Minibinder mutants against a DUF4325 domain-containing protein from Pseudomonadota

Target sequence: MKTIYIKDFSKYPGPRYESLGENSGEKFRDSFLIPAIMDNDLVCVDFDGVFGYGSSFLEEAFGGLVRKGISRNKIESLKKNLKSKDPSLTAEVVSYINDALRRI

Starting binder: DPILESLRRILTKAYNFARAMLAKTDKAPKEVRGRLGDLEDAIGAFSQATQYLDQASPGERAKEARKALKALAKVIKAYKKFMKVFKKYEALN

The predicted pose of the binder on its target:
Amino acid sequence: MKTIYIKDFSKYPGPRYESLGENSGEKFRDSFLIPAIMDNDLVCVDFDGVFGYGSSFLEEAFGGLVRKGISRNKIESLKKNLKSKDPSLTAEVVSYINDALRRI
Amino acid sequence: DPILESLRRILTKAYNFARAMLAKTDKAPKEVRGRLGDLEDAIGAFSQATQYLDQASPGERAKEARKALKALAKVIKAYKKFMKVFKKYEALN
Repeated sequence: MKTIYIKDFSKYPGPRYESLGENSGEKFRDSFLIPAIMDNDLVCVDFDGVFGYGSSFLEEAFGGLVRKGISRNKIESLKKNLKSKDPSLTAEVVSYINDALRRI
Repeated sequence: DPILESLRRILTKAYNFARAMLAKTDKAPKEVRGRLGDLEDAIGAFSQATQYLDQASPGERAKEARKALKALAKVIKAYKKFMKVFKKYEALN
């Protein structure tokens, strides 16, 4: 199992697109999350230790997995492996994933 | 150090506020949702500037601190614009 710590990417995960900043959801998705999902059977994401989350960051990183065509099986597995001390945060991320799944 | 710690605390509160407002304004008109989007964008730029300050060498810290404070000023302006439209929406609900 591979655990991705968002704090290792940035303690400031805020903007949606890389054009808006290097700490973006787009860059996290493309440079960290997708490679981990493609290289490992099981991936966990840990949300602790950062100075706040932009909703745009979260939606692009996780709803964006769906839009990038990551398989349904990998998406459903990931939904079960989101770790945070703040359950409202993981619930928000799950809602973005589910919303994106409804739109495809 | 003390400037960075203050900016980190403000950033956390700003994002927590914006996330709470996203939930509260789910059915709000475009004007309210648009001003919230502007606020989120400003907070995103502020988060990027805070990251640059965190990463700055000693010779660059004063410059990066001024840029981060400038970004914070833009967050405050966007917050005030959002609150103006949000108060109108809240009064109707």

All structures and changes in binding described here were predicted by computer, and none was measured experimentally.

Mutant 1. The starting binder, which served as the reference, received p.Tyr15Ile and p.Gly44Val. Tyr15 in helix 1 had rested against target Gly14, Gly52, Tyr53 and Gly54, while Gly44 in helix 2 had grazed target Pro15. The predicted interaction lost much of its strength against the reference. No reliable pose emerged. Losing the flat ring or crowding position 44 could each have been responsible.

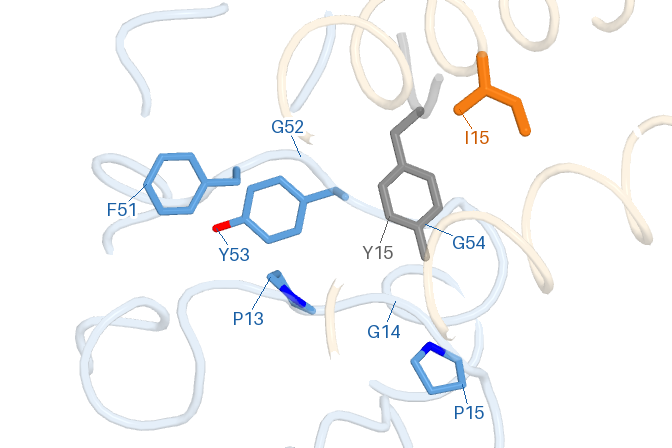
Binder p.Tyr15Ile on the reference pose near target Gly14 and Gly52 to Gly54, with the old side chain gray, the new one orange and the target blue. Only one of the repeated predictions is pictured each time, with dashes for its possible hydrogen bonds; the text follows the consensus of the predictions, so the two can differ.

Mutant 2. The mutation p.Gly44Ile replaced only the binder glycine beside target Pro15. Here it sharply lowered predicted binding. The binder could not be placed with confidence, probably because helix 2 lay too close to the target to admit a branched side chain.

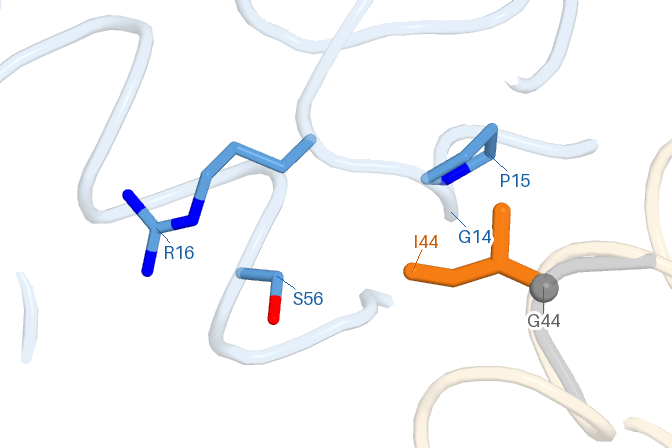
Binder p.Gly44Ile on the reference pose, with target Gly14, Pro15, Arg16 and Ser56.

Mutant 3. Binder helix 1 received p.Leu4Ile and p.Arg19Glu. Leu4 had just reached target Tyr12, whereas Arg19 had contacted target Leu89 and formed a salt bridge with target Glu92. When the pair was introduced, modelled binding declined steeply. The pose became uncertain. Repulsion between the new glutamate and target Glu92 seemed the likelier cause, although neither mutation was tested alone.

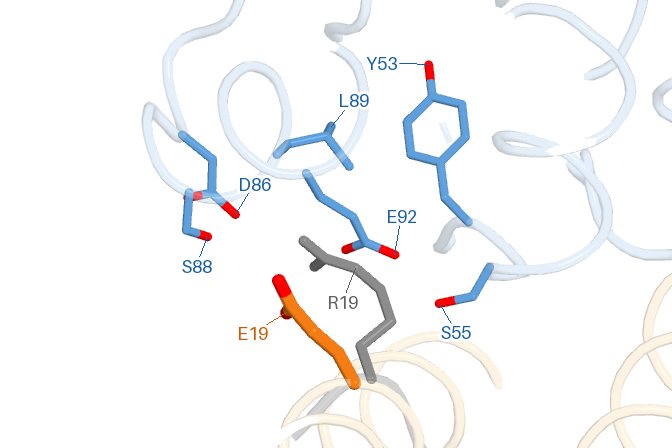
Binder p.Arg19Glu on the reference pose, near target Asp86, Leu89 and Glu92.

Mutant 4. This mutant combined p.Thr12Phe in helix 1 with p.Gln48Arg in helix 2. Binder Thr12 had hydrogen-bonded to the backbone of target Phe51. Binder Gln48 had lain against target Gly21 and Asn23, with hydrogen bonds to the target backbone at Glu22 and Asn23. Calculations indicated that the pair strongly disfavored complex formation. No dependable pose remained, perhaps because larger side chains disrupted these close approaches to the target's loops.

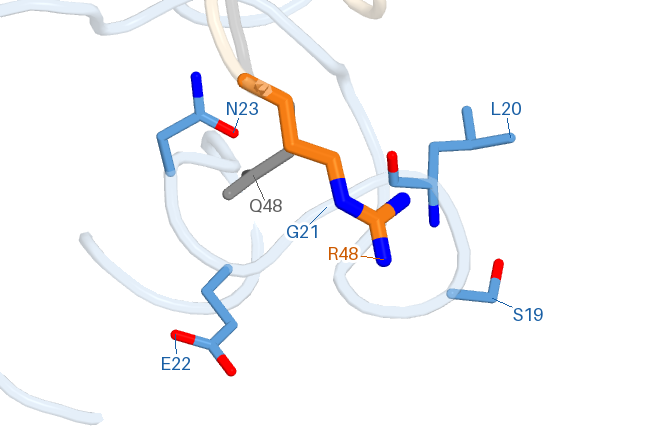
Binder p.Gln48Arg on the reference pose, beside target Gly21, Glu22 and Asn23.

Mutant 5. Binder helix 2 received p.Thr50Tyr and p.Asp54Ile. Both original residues had touched target Tyr12, and Asp54 had also hydrogen-bonded to it. The computed interaction was far weaker than that of the reference. Its geometry was unresolved. Isoleucine could not supply the side-chain hydrogen bond, and the added tyrosine may have crowded the site.

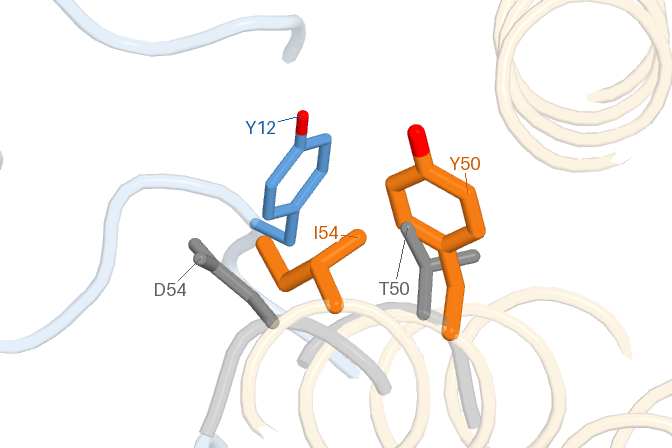
Binder p.Thr50Tyr and p.Asp54Ile beside target Tyr12.

Mutant 6. The mutation p.Asp26Lys reversed the charge of a binder loop residue that had made no consistent target contact. Here it greatly raised predicted binding, and the mutant became the reference. Lys26 made no consistent contact either, so contacts did not explain the gain. A more favorable long-range interaction with the target's acidic residues was one possibility.

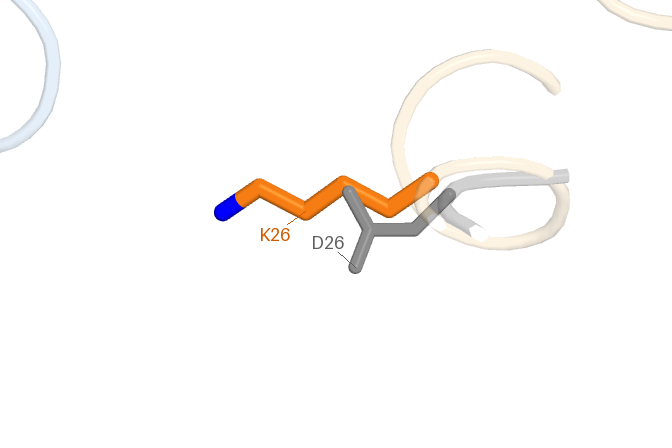
Binder p.Asp26Lys, with no target residue near enough to be drawn.

Mutant 7. Binder helix 1 received p.Arg8Phe and p.Leu11Phe. Arg8 had hydrogen-bonded to target Tyr12, touched target Phe51 and sat near the like charge of target Lys11. Binder Leu11 had leaned on target Tyr12. With both mutations in the reference, predicted binding declined sharply. No trustworthy pose was obtained. Two rings may have been too bulky around target Tyr12, and neither could replace the hydrogen bond.

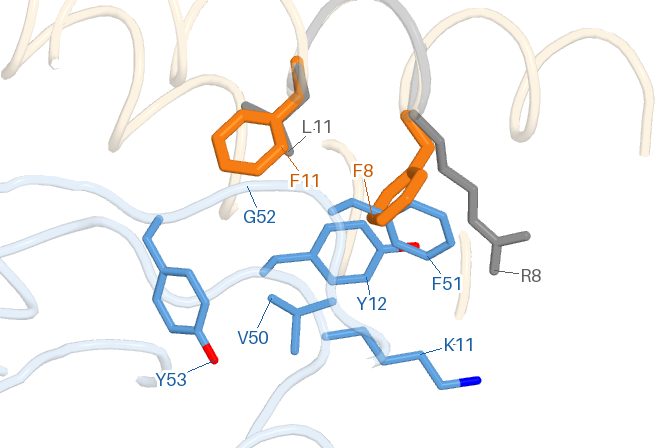
Binder p.Arg8Phe and p.Leu11Phe on the reference pose, near target Lys11, Tyr12 and Phe51.

Mutant 8. This mutant combined p.Leu22Lys in helix 1 with p.Gln51Lys in helix 2. Binder Leu22 had brushed target Ser55, Glu92 and Tyr96, while binder Gln51 had hydrogen-bonded to target Ser10 and touched target Tyr12. Calculations indicated that the pair favored complex formation, and it was carried into the reference. Lys22 settled against target Ser55. Lys51 still touched target Tyr12 and exchanged the hydrogen bond for a salt bridge with target Glu22. That bridge plausibly helped, though its share was not isolated.

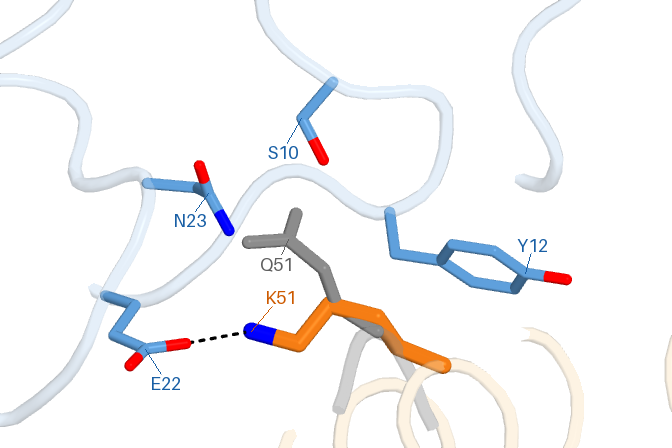
Binder p.Gln51Lys with target Ser10, Tyr12, Glu22 and Asn23.

Mutant 9. The mutation p.Lys51Glu replaced the binder lysine that had contacted target Tyr12 and Glu22. The modelled interaction lost a great deal of strength against the reference. Glu51 made no salt bridge and scarcely reached target Tyr12, and the pose shifted. Binder Arg8 and Tyr15 now pressed against target Tyr12, with Tyr15 hydrogen-bonding to its backbone. However, Arg8 lost its hydrogen bond to that residue and its contact with target Phe51, and binder Arg19 left target Leu89. Repulsion from target Glu22 probably drove the rearrangement.

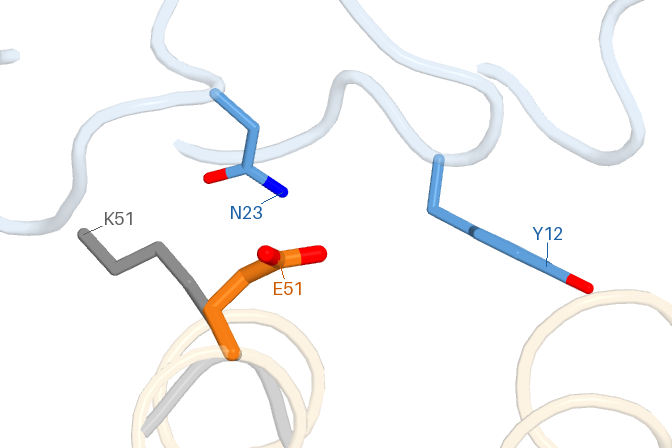
Binder p.Lys51Glu near target Tyr12 and Asn23, with the reference binder laid onto the mutant's pose.

Mutant 10. The mutation p.Lys51Arg replaced the same binder lysine, next to target Tyr12 and Glu22. Here it lowered predicted binding. Arginine kept both the tyrosine contact and the salt bridge, leaving the loss unexplained by contacts. Positive charge alone was apparently insufficient, and the broader guanidinium group may have fitted less well.

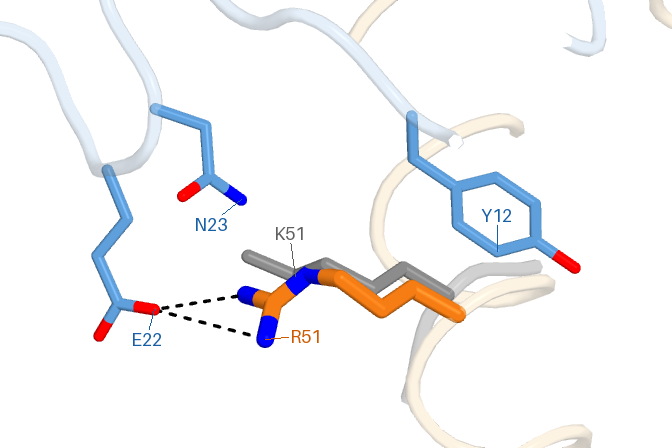
Binder p.Lys51Arg with target Tyr12, Glu22 and Asn23.

Mutant 11. Binder helix 1 received p.Arg8Gln and p.Lys22Gln. Arg8 had hydrogen-bonded to target Tyr12 and touched target Phe51, and binder Lys22 had rested on target Ser55. When both were introduced, predicted binding improved, and this mutant became the reference. The glutamines preserved those contacts. Binder Arg19 gained contact with target Tyr53 and a hydrogen bond to the backbone of target Ser88, while binder Glu40 gained contact with target Gly54. Removing a positive charge near target Lys11 may have helped, but the two mutations were not separated.

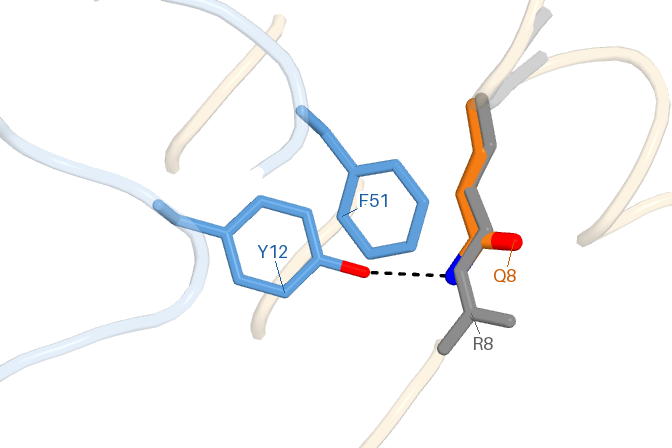
Binder p.Arg8Gln with target Tyr12 and Phe51.

Mutant 12. Binder helix 2 received p.Glu40Lys and p.Asp54Phe. Glu40 had touched target Gly54 and hydrogen-bonded to the backbone of target Ser55 and Ser56 and to the Ser56 side chain. Binder Asp54 had lain against target Tyr12 and hydrogen-bonded to it. Calculations indicated that the pair strongly disfavored complex formation. Lys40 bonded only to target Ser55, and Phe54 touched target Tyr12 without a hydrogen bond. Binder Arg19 and Tyr52 also lost contacts, which gains at binder Gln48 and Lys51 did not offset. Both carboxylates were probably useful hydrogen-bond acceptors.

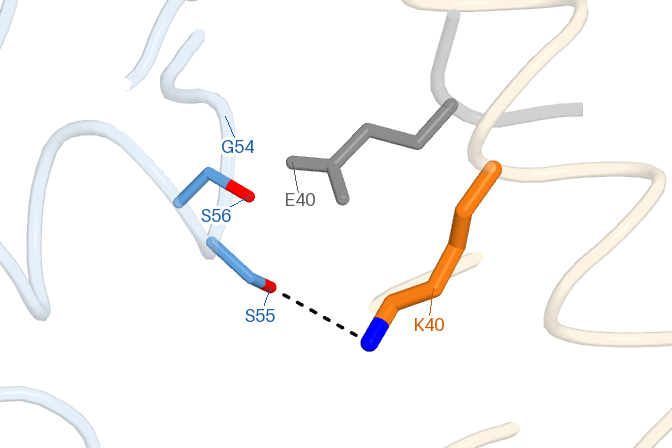
Binder p.Glu40Lys with target Gly54, Ser55 and Ser56.

Mutant 13. This mutant combined p.Tyr15Phe with p.Thr50Val. Binder Tyr15 had covered target Gly52, Tyr53 and Gly54, and binder Thr50 had touched target Tyr12. The predicted interaction kept roughly the strength of the reference, which stayed unchanged. Both new residues retained the old contacts, suggesting that shape mattered more than either hydroxyl.

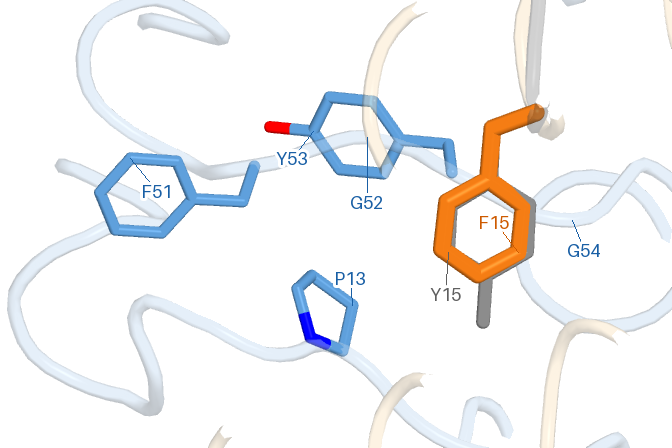
Binder p.Tyr15Phe with target Gly52, Tyr53 and Gly54.

Mutant 14. The mutation p.Tyr15Phe was made alone, in the binder ring that had covered target Gly52 to Gly54. Here it kept computed binding about steady and was not carried forward. Phenylalanine contacted the same stretch. The hydroxyl therefore appeared dispensable, and p.Thr50Val had evidently been close to neutral as well.

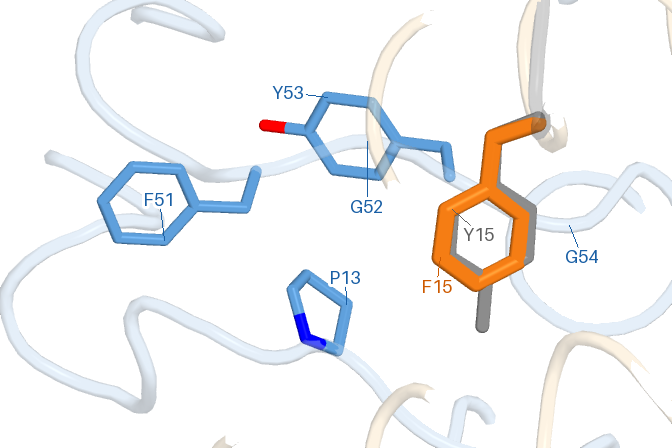
Binder p.Tyr15Phe beside target Pro13 and Phe51 to Gly54.

Mutant 15. This mutant combined p.Arg19Tyr with p.Lys51Val. Binder Arg19 had touched target Tyr53, Leu89 and Glu92, hydrogen-bonded to target Ser88, and formed salt bridges with target Asp86 and Glu92. Binder Lys51 had touched target Tyr12 and paired with target Glu22. When both mutations entered the reference, predicted binding declined steeply. No reliable placement was found, plausibly because both helices had lost their salt bridges to the target.

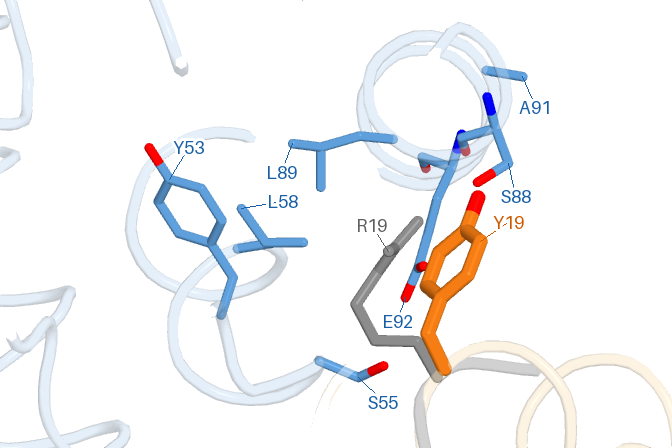
Binder p.Arg19Tyr on the reference pose, near target Tyr53, Ser88, Leu89 and Glu92.

Mutant 16. The mutation p.Tyr15Gln put a flexible amide where the binder ring had covered target Gly52 to Gly54. Calculations indicated that it strongly disfavored complex formation. Gln15 still reached target Gly52 and Tyr53, but neither it nor binder Glu40 lay against target Gly54, and binder Arg19 lost its hydrogen bonds to target Ser88. Because phenylalanine had been tolerated, the ring itself probably seated the binder on the exposed backbone of this glycine-rich loop.

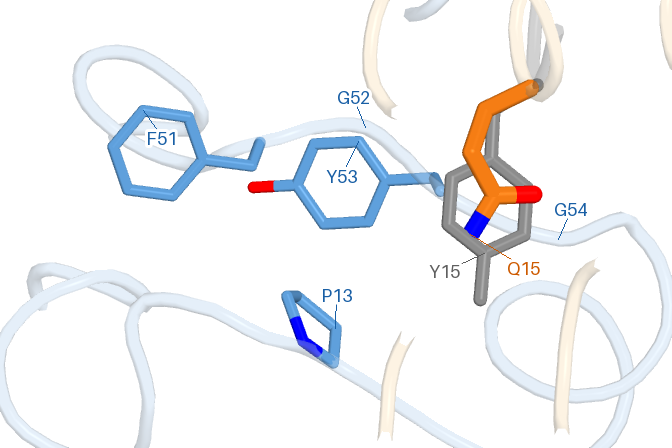
Binder p.Tyr15Gln with target Gly52, Tyr53 and Gly54.

Mutant 11 was the best design overall, with a confidently modelled interface and far better predicted binding than the starting binder. It differed from the start by p.Arg8Gln, p.Leu22Gln, p.Asp26Lys and p.Gln51Lys.

Final binder: DPILESLQRILTKAYNFARAMQAKTKKAPKEVRGRLGDLEDAIGAFSQATKYLDQASPGERAKEARKALKALAKVIKAYKKFMKVFKKYEALN

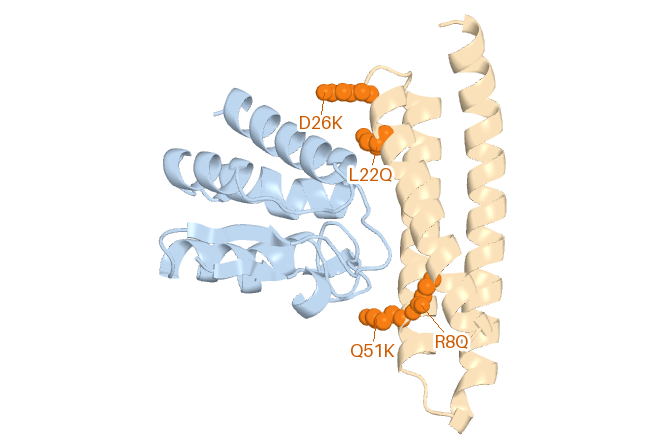
The final complex, with the target pale blue, the binder pale orange and the side chains that differ from the start as orange spheres.

The predictions favored a binder with an aromatic ring at position 15, either tyrosine or phenylalanine, over target Gly52 to Gly54. At position 51, facing target Glu22, they preferred lysine to arginine and especially to glutamate. Away from the interface, they preferred lysine to aspartate at position 26.

On the less direct evidence of paired mutations, they favored binder Arg19 toward target Asp86 and Glu92, binder Glu40 toward target Ser55 and Ser56, and glutamines at binder positions 8 and 22. Target Tyr12 was best surrounded by hydrogen-bond partners, binder Gln8 and Asp54, and by modestly sized side chains, leucine at 11 and threonine or valine at 50. The predictions argued against branched bulk at binder position 44, loss of the ring at 15, charge reversal at 19, 40 or 51, and added aromatic residues around target Tyr12.